# Swaps at the CDR3 edge of a nanobody against an SCP2 domain protein

The most distinctive residue of this site is a lysine: a positive charge on a helix, beside the edge of a greasy strand. It belongs to an SCP2 domain-containing protein from Chloroflexota, and the sequence shown may be one domain of it. The binder is a nanobody. All structures and binding effects reported here were computed; none was measured. Numbering is sequential along each chain.

Target sequence: MPVYQSAEQFYTVMKKVFEGVAQQPEHVDAFMHSNLVVRMNVTNPDAEILLDGRQPPLEVFFGPRPGRANIEIALSADLLHALWMGIESTRQAFFDGRIQTRGNLLKAMPLIEVFLAAERIYPSIARDHGLLDQS

Starting binder sequence: EVQLVESGGGLVQPGGSLRLSCTTSTSISIFDRMGWYRQAPGKQRELVASITSDGSINYADSMKGRFTISRDNARNTVFLEMNNLTTEDTAVYYCNAYSLEGGILLKLYWGQGTQVTVSS

A model of the two together, with the target as the first chain:
């Protein structure tokens, strides 16, 4: 069973997650100085998130957005949930190809720190939005 | 360009009080959430208090009862009233502001910080 029932639900949760990530400056500072623009292409449901790490303030766009990204990543919403619940290893998923990546993966270390920051706060957000009980 | 400027820090004796102000260069009504964070030497920045545009308030557990966050839309200012200060409250205090423009663009802004030192 899919964790998320709609793109609307997915975006609602992601906005809370990235609000919380942005409030962890020690974990996002590297990204904001990385000169990376990262597009997350999510499936099941289909969704897009763009992270702009070219300069402060941190900017995160929710929804389809034209333009170029230095790094494009693709993963299912179910995998993203598993990563941020700590069920699957984020570092391994980036380096063993379970997250499909276009662009220079070695430059993706600041993005991994952002994902690890999300992992710290995601379980409580998921619980508050009823995502721990998918039947 | 959005700018956040903290003021009101300084040296205070244990048991004392301070009121911090964070003034924005724009109307604070455009922000969905504003808050105060602090960072002691060698520590990570931690939440002190936050307030949403609709008035919902969140305090870190260790700050409850001693600190009060409030906002004044007419003055574009968010306040942090700090009472019963101890040396453990010594830190740089940062204001931040969060906006979700049009429901699709998240921006988070930080001020430069104001030093609070609690010492006898």
């Amino acid at each position: 069973m899919p964790v998320y029932q709609s793109a609307e639900q997915f975006y609602t949760v992601m906005k809370k997650v990235f609000e919380g990530v942005a409030q962890q400056p020690e974990h996002v500072d590297a990204f904001m100085h990385s000169n990376l623009v990262v597009r997350m292409n999510v499936t099941n449901p289909d969704a897009e998130i763009l992270l702009d790490g070219r300069q402060p303030p941190l900017e995160v766009f929710f929804g389809p957005r034209p333009g170029r990204a230095n790094i494009e990543i693709a993963l299912s919403a179910d995998l993203l949930h598993a990563l941020w619940m700590g069920i699957e290893s984020t570092r391994q998923a980036f380096f063993d190809g379970r997250i499909q990546t276009r662009g220079n993966l070695l430059k993706a270390m600041p993005l991994i720190e952002v994902f690890l920051a999300a992992e710290r706060i995601y379980p409580s957000i998921a619980r508050d939005h009823g995502l721990l009980d998918q039947s | 360009e959005v700018q956040l400027v903290e003021s009101g820090g300084g040296l205070v004796q244990p048991g004392g009080s301070l009121r911090l102000s964070c003034t924005t260069s724009t109307s604070i009504s455009i922000f969905d959430r504003m808050g105060w964070y602090r960072q002691a030497p060698g520590k990570q920045r931690e939440l002190v208090a936050s307030i949403t545009s609709d008035g919902s308030i969140n305090y870190a557990d260790s700050m409850k009862g001693r600190f009060t966050i409030s906002r004044d839309n007419a003055r574009n200012t968010v306040f942090l009233e700090m009472n019963n200060l101890t040396t453990e409250d010594t830190a740089v205090y940062y204001c931040n502001a969060y906006s979700l423009e049009g429901g699709i663009l998240l921006k988070l802004y930080w001020g430069q910080g104001t030093q609070v030192t609690v010492s006898s």

The lysine is K15 of the target. In the starting model, the backbone of binder G103 hydrogen-bonded to it and L100 packed against it. The binder's CDR3 ran along the target strand L58 to F62, with backbone-to-backbone hydrogen bonds from I104 to F62, L106 to V60 and L108 to L58. On the neighbouring helix, target E19 formed a salt bridge with R33 of CDR1. Framework residues Y37, Q44, R45 and W110 covered target Q23, P25 and E26.

## L106->W

L106 sat mid-CDR3, packed on target F18, E19 and V60 and paired with V60 through its backbone. With L106->W, the predicted hold of the binder on the target loosened. The mutant had no reliable modelled pose, so no new contacts could be read. Tryptophan is much bulkier than leucine, and may not have fitted among these neighbours.

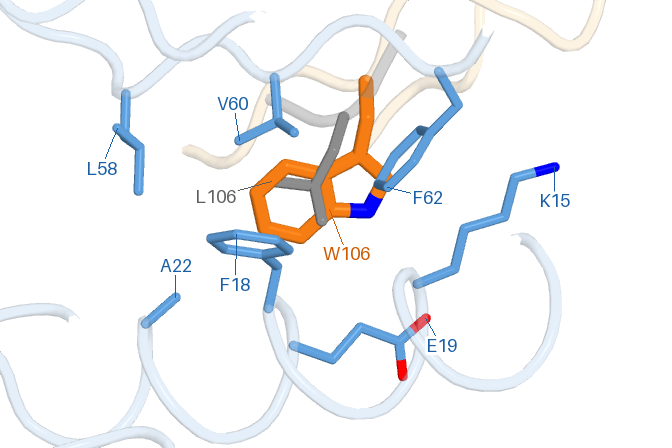
Close-up of L106->W with target residues K15, F18, E19, A22, L58, V60 and F62; the old side chain is gray, the new one orange and the target blue. Throughout, dashed lines are the polar contacts of just the one model drawn; only those that persist from model to model count as bonds in the text.

## G103->D

G103, in CDR3, offered no side chain, only its backbone hydrogen bond to target K15. When G103->D was made in the starting binder, predicted binding to the target went down. The pose was again uncertain. An acid should suit a lysine on charge alone, so the contacts do not explain the loss.

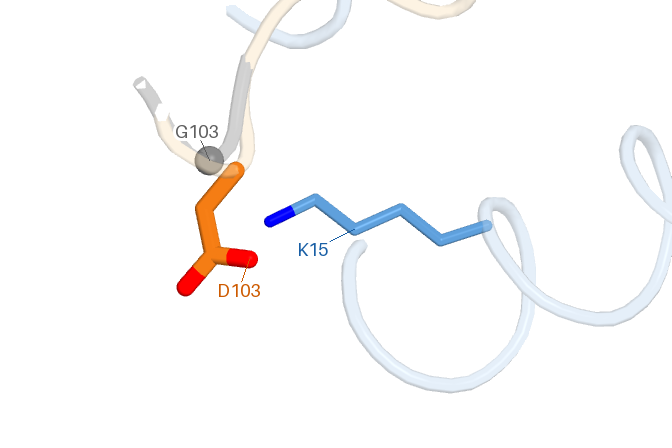
Close-up of G103->D beside target K15.

## I104->R

I104 paired with target F62, backbone to backbone, and its side chain made no listed contact. Bearing the I104->R substitution, the binder was predicted to bind the target far more strongly, and the mutant became the working design. R104 kept the pairing and added packing on F61. W110 gained contact with Q23, while Y37 lost packing on Q23, Q44 on E26 and L106 on V60. This mixed exchange does not account for so large a gain.

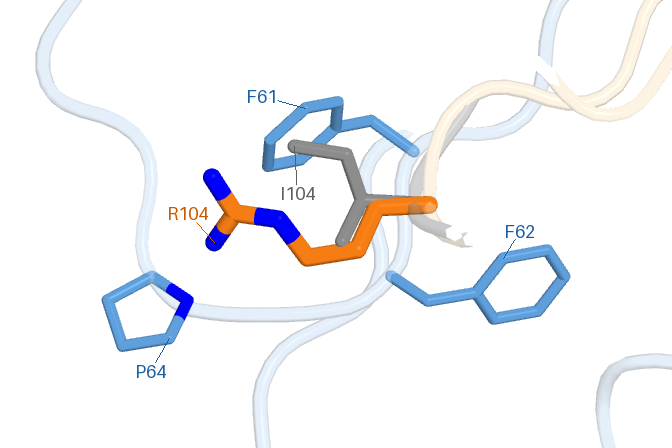
Close-up of I104->R with target residues F61, F62 and P64.

## Y98->K, G103->R, L105->E, L108->A

All four residues lay in CDR3. Y98 packed on target E19, G103 bonded to K15 through its backbone, L105 packed on F61, and L108 packed on A22 and Q23. Should these four swaps be adopted, the target was predicted to be held far more weakly. The working design stood. No dependable pose emerged, and the swaps cannot be separated. One likely contributor was R103, which brought a positive charge towards K15.

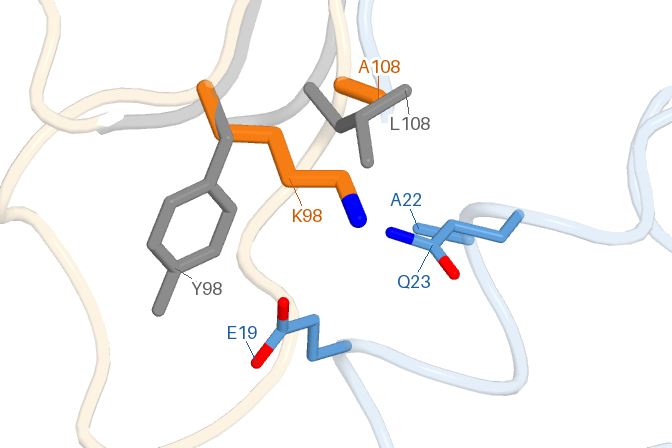
Close-up of Y98->K and L108->A, laid onto the earlier design's pose, with target residues E19, A22 and Q23.

## L105->V

L105 rested on target F61. The L105->V change, made alone, seemed to hurt badly in the predictions, and the working design was kept. The model gave no trustworthy contacts for V105. Valine is also greasy but smaller, so lost reach is a possible reason in this setting.

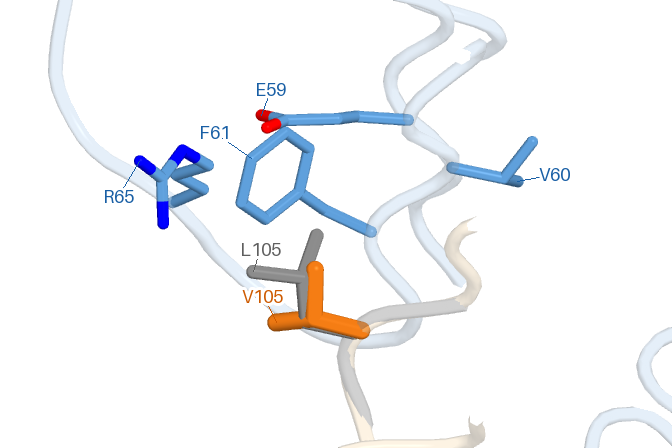
Close-up of L105->V with target residues E59, V60, F61 and R65.

## G103->D, with R104 in place

The swap was repeated in the R104 design, where G103 still touched target K15 only through its backbone. Following G103->D, this binder was expected to bind the target far less tightly, so the working design stayed. Yet D103 kept the backbone bond and added a salt bridge with K15. Y37 regained packing on Q23, and W110 lost its contact with P25. That lost contact may have contributed, but the contacts do not explain a drop of this size.

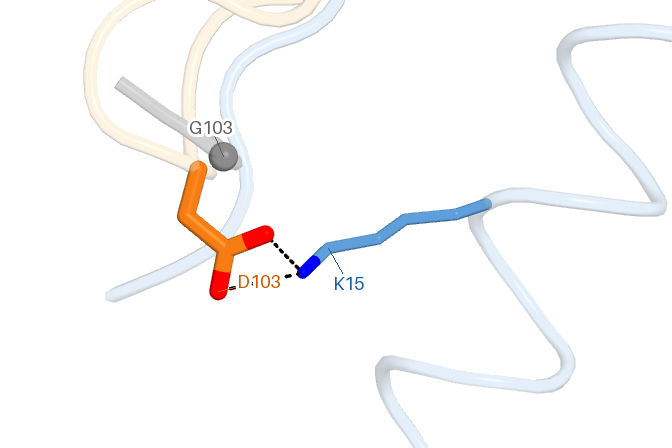
Close-up of G103->D, in the design carrying R104, beside target K15.

## D32->N, Y98->S, L105->V, L106->W

D32, in CDR1, had no steady contact. Y98 packed on target E19, L105 on F61, and L106 on F18, E19 and F62 while pairing with V60. With these four swaps, the modelled hold on the target tightened, and the mutant became the working design.

S98 and W106 both hydrogen-bonded to E19. W106 also packed on E19, A22, L58 and V60 and kept its pairing, while V105 still packed on F61. N32 made only a marginal contact with E19. R33 and Y37 gained packing on Q23, and Y37 also on P25, though Y37 gave up a hydrogen bond to Q23. The broad tryptophan probably helped by covering more of the site, but the gain belongs to the set.

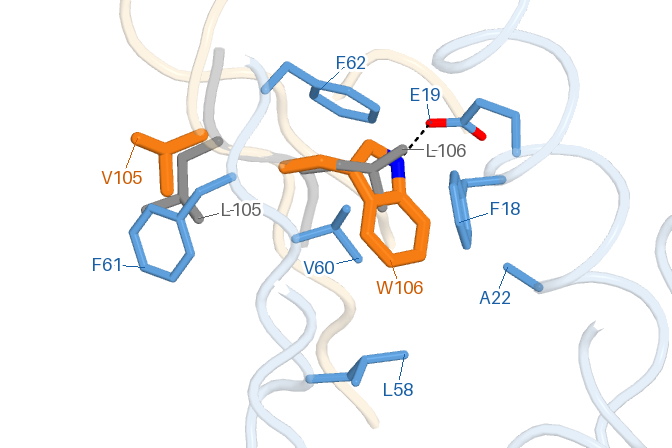
Close-up of L106->W and L105->V with target residues F18, E19, A22, L58, V60, F61 and F62.

## L100->M, G103->D, K107->G, L108->F

L100 packed on target K15 and F62, and G103 held K15 by its backbone. K107 packed on P57 and E59 and formed a salt bridge with E59; L108 packed on A22 and paired with L58. When all four were swapped, predicted binding fell sharply, and the working design was retained. No pose could be relied on. Glycine cannot supply lysine's charge to E59, a plausible part of the loss.

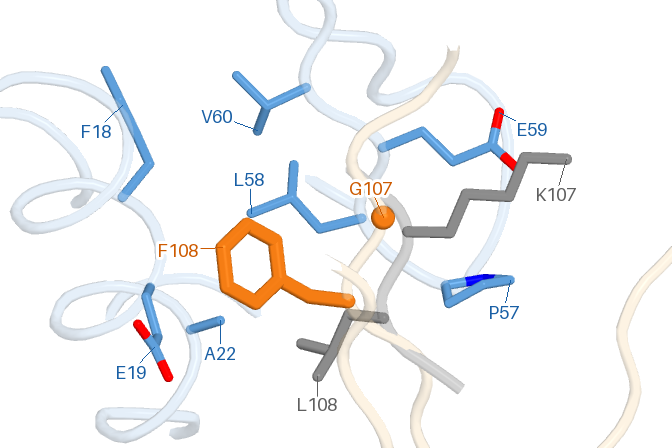
Close-up of L108->F and K107->G with target residues F18, E19, A22, P57, L58, E59 and V60.

## L100->E, G103->S, K107->A, Y109->M

These swaps covered the same K15 and E59 contacts, plus Y109, which packed on target P57. Bearing them, the binder was predicted to bind the target far less strongly, and nothing was carried forward. The new contacts were unresolved. Alanine at 107 also removed the charge facing E59, which may have mattered, though the set hides each share.

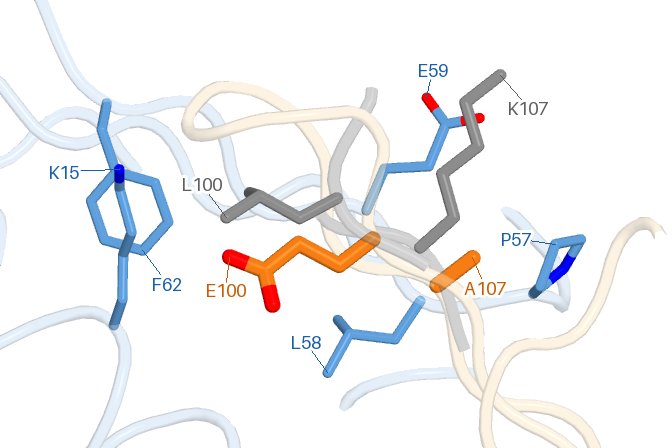
Close-up of K107->A and L100->E with target residues K15, P57, L58, E59 and F62.

## R33->W, L100->I, R104->Y, L108->F

R33 formed a salt bridge with target E19 and packed on Q23. R104 paired with F62 and also hydrogen-bonded, through its side chain, to that residue's backbone. L100 and L108 filled the greasy contacts described above. Should this set be adopted, the target was expected to be held far more weakly; the working design remained. With no settled pose, the clearest suspect was the loss of R33's charge opposite E19.

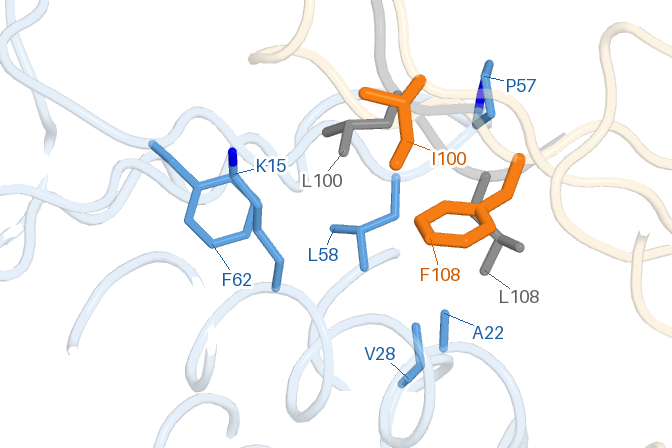
Close-up of L108->F and L100->I with target residues K15, A22, V28, P57, L58 and F62.

## R33->F, S98->K, R104->K, Y109->F

S98 hydrogen-bonded to target E19, alongside the R33 salt bridge; R104 held F62 and Y109 packed on P57. The combined change seemed to hurt severely in the predictions, and the working design was unchanged. The contacts were not resolved. K98 brought a positive charge near E19 as F33 removed one, so charge alone does not explain the result.

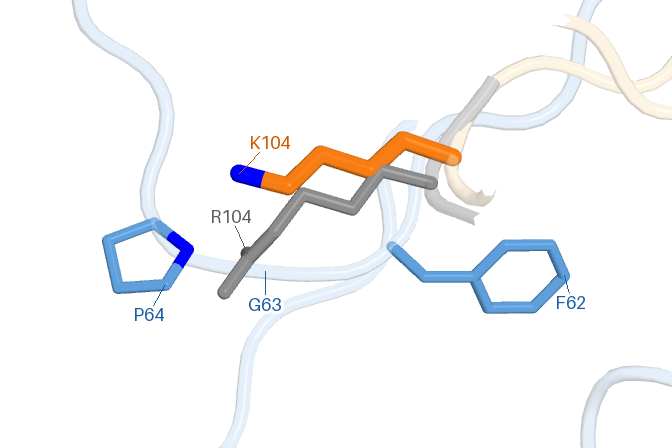
Close-up of R104->K with target residues F62, G63 and P64.

## G103->D, with W106 in place

G103 still met target K15 through its backbone alone, now beside V105 and W106. Following G103->D, this binder was expected to bind the target more tightly, and D103 entered the working design. It kept the backbone bond and formed a salt bridge with K15. Opposite charges plausibly favoured the swap here, but the same salt bridge had accompanied a loss before, so its value appeared to depend on the surrounding residues.

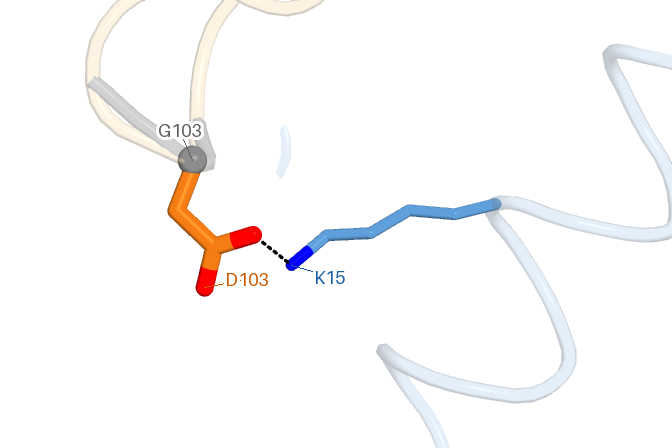
Close-up of G103->D, in the design carrying W106, beside target K15.

## R33->M, S50->I, S98->D, L100->A

R33 and S98 both engaged target E19. S50, in CDR2, hydrogen-bonded to Q23, and L100 packed on K15 and F62. With this set, the predicted hold loosened greatly, and the working design stayed. No firm pose was found. D98 placed a negative charge near E19 as M33 removed a positive one, so repulsion was a reasonable suspect.

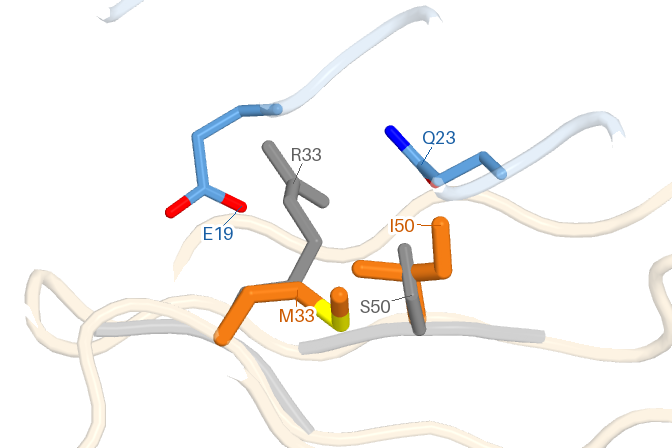
Close-up of R33->M and S50->I, laid onto the earlier design's pose, with target residues E19 and Q23.

## R104->Q, W106->H, K107->Y, Y109->W

R104 paired with target F62, W106 covered E19, A22, L58 and V60, K107 bridged to E59, and Y109 packed on P57. When these were swapped together, predicted binding went down steeply, and the working design was kept. The new contacts could not be trusted. Histidine is smaller than tryptophan and probably covered less, though the effect was not isolated.

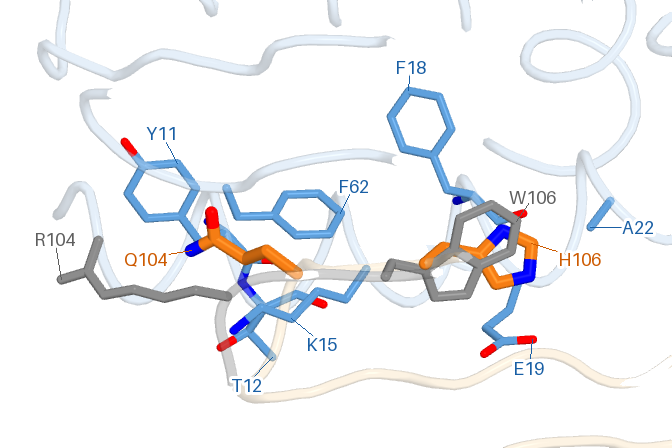
Close-up of W106->H and R104->Q, laid onto the earlier design's pose, with target residues Y11, T12, K15, F18, E19, A22 and F62.

## D103->G, R104->I, V105->L, W106->L

This set restored four starting residues in CDR3, at positions touching target K15, F62, F61 and the E19 to V60 patch. Bearing it, the binder was predicted to bind the target far less strongly, and the working design held.

Here the pose was clear. The backbone bonds to K15, F62 and V60 survived, and L105 packed on E59 and F61. The K15 salt bridge and W106's bond to E19 were gone, as were R45's salt bridge with D29 and the hydrogen bonds from S50 and N58 to Q23. The loss of these polar contacts probably weakened the interface.

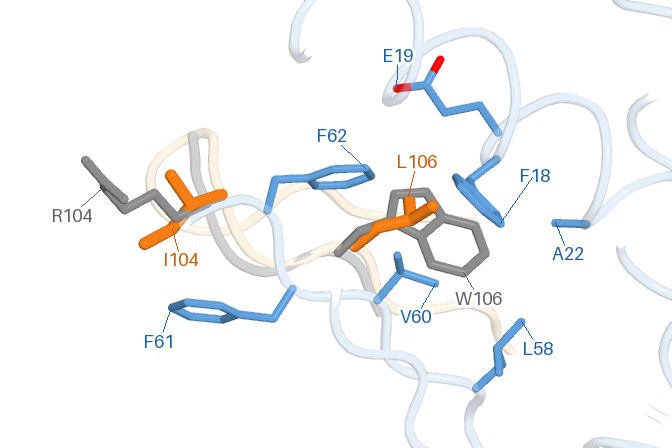
Close-up of W106->L and R104->I with target residues F18, E19, A22, L58, V60, F61 and F62.

## L108->V

L108 packed on target A22 and L58 and paired with L58 through its backbone. Should L108->V be adopted, the target was predicted to be held far more weakly, and leucine was retained. No reliable contacts were modelled. As a lone swap, this tied the effect to position 108; valine's shorter side chain may fill the spot less well.

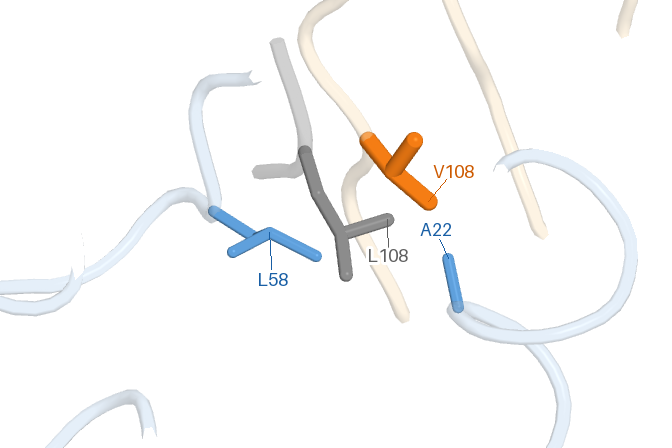
Close-up of L108->V with target residues A22 and L58.

## R33->N, N96->M, W106->I, L108->N

R33 served target E19, N96 only grazed A22, and W106 and L108 covered the strand and helix as before. The four changes together seemed to hurt heavily in the predictions, leaving the working design in place. The pose was not dependable. N108 put a polar group where leucine had met A22 and L58, a likely mismatch within the set.

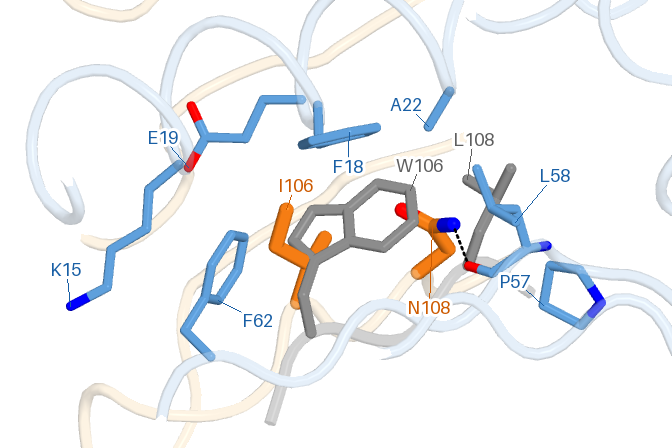
Close-up of W106->I and L108->N with target residues K15, F18, E19, A22, P57, L58 and F62.

## R33->Y, N58->R, D103->T, W106->Y

N58, in CDR2, hydrogen-bonded to target Q23; R33, D103 and W106 made their usual contacts with E19, K15 and the strand. Following this set, the binder was expected to bind the target far less tightly, and the working design stood.

The mutant settled in a different pose. Y33 packed on P25, T103 on F18, E19, V60 and F62, and Y106 on P57, while R58 made only slight contact with Q23 and Q24. Losing the charged partners of both E19 and K15 may have helped unseat the original arrangement.

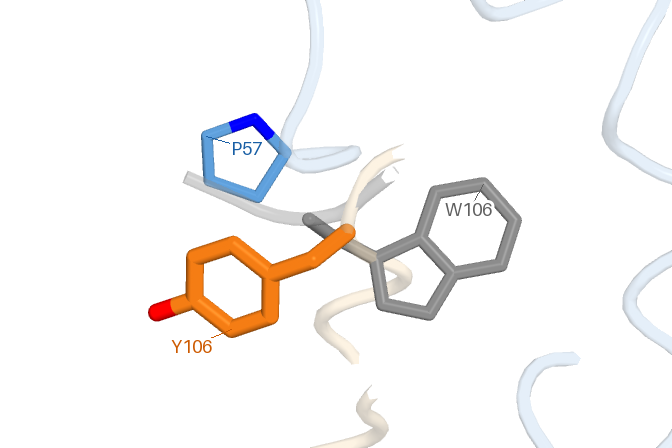
Close-up of W106->Y, with the old binder laid onto the new pose, beside target P57.

## The best design

The best design overall was the one carrying D32->N, Y98->S, G103->D, I104->R, L105->V and L106->W. It was predicted to bind far more strongly than the start, with a confident modelled interface.

Best binder sequence: EVQLVESGGGLVQPGGSLRLSCTTSTSISIFNRMGWYRQAPGKQRELVASITSDGSINYADSMKGRFTISRDNARNTVFLEMNNLTTEDTAVYYCNASSLEGDRVWKLYWGQGTQVTVSS

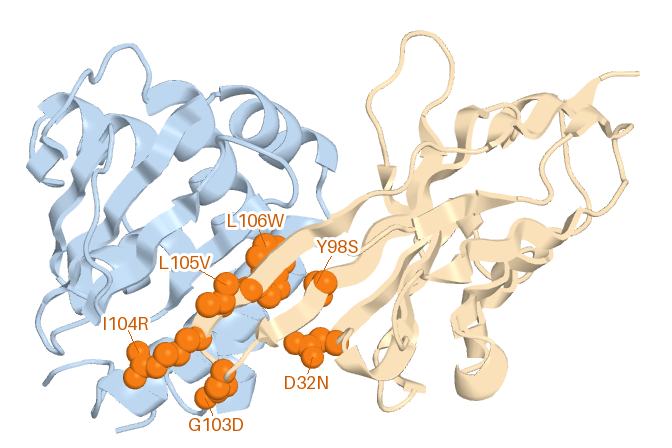
The whole final complex, with the target in pale blue, the binder in pale orange and the side chains that differ from the start as orange spheres.

## What this target wants from a binder

The predictions favored a CDR3 that pairs with the target strand, with the backbones of 104, 106 and 108 meeting F62, V60 and L58. Position 108 called for leucine: valine alone was costly, and alanine, phenylalanine and asparagine appeared only in failing sets. Position 104 favored arginine, the one clear single-swap gain there, though its contacts do not say why.

Tryptophan at 106 and valine at 105 were favored only as part of a set; each had hurt when introduced alone in an earlier design. Aspartate at 103 suited K15 once that set was present, but not before. The wider lesson is that a swap's predicted value can change with its neighbours, so a rejected one may merit another try.

Around E19, the favored design used a positive R33 and a small, polar S98. Near E59 it kept a positive K107, and against K15 and F62 a greasy L100. Every set that altered these residues after they had joined the working design failed, but none isolated their effects. The same doubt covers Y109 against P57, and S50 and N58, which hydrogen-bonded to Q23. The framework contacts of Y37, Q44, R45 and W110 were never tested by substitution.

The predictions therefore advise against trimming or adding polarity at 108, and suggest caution about removing the charges that face E19, E59 and K15, or changing several contact residues at once.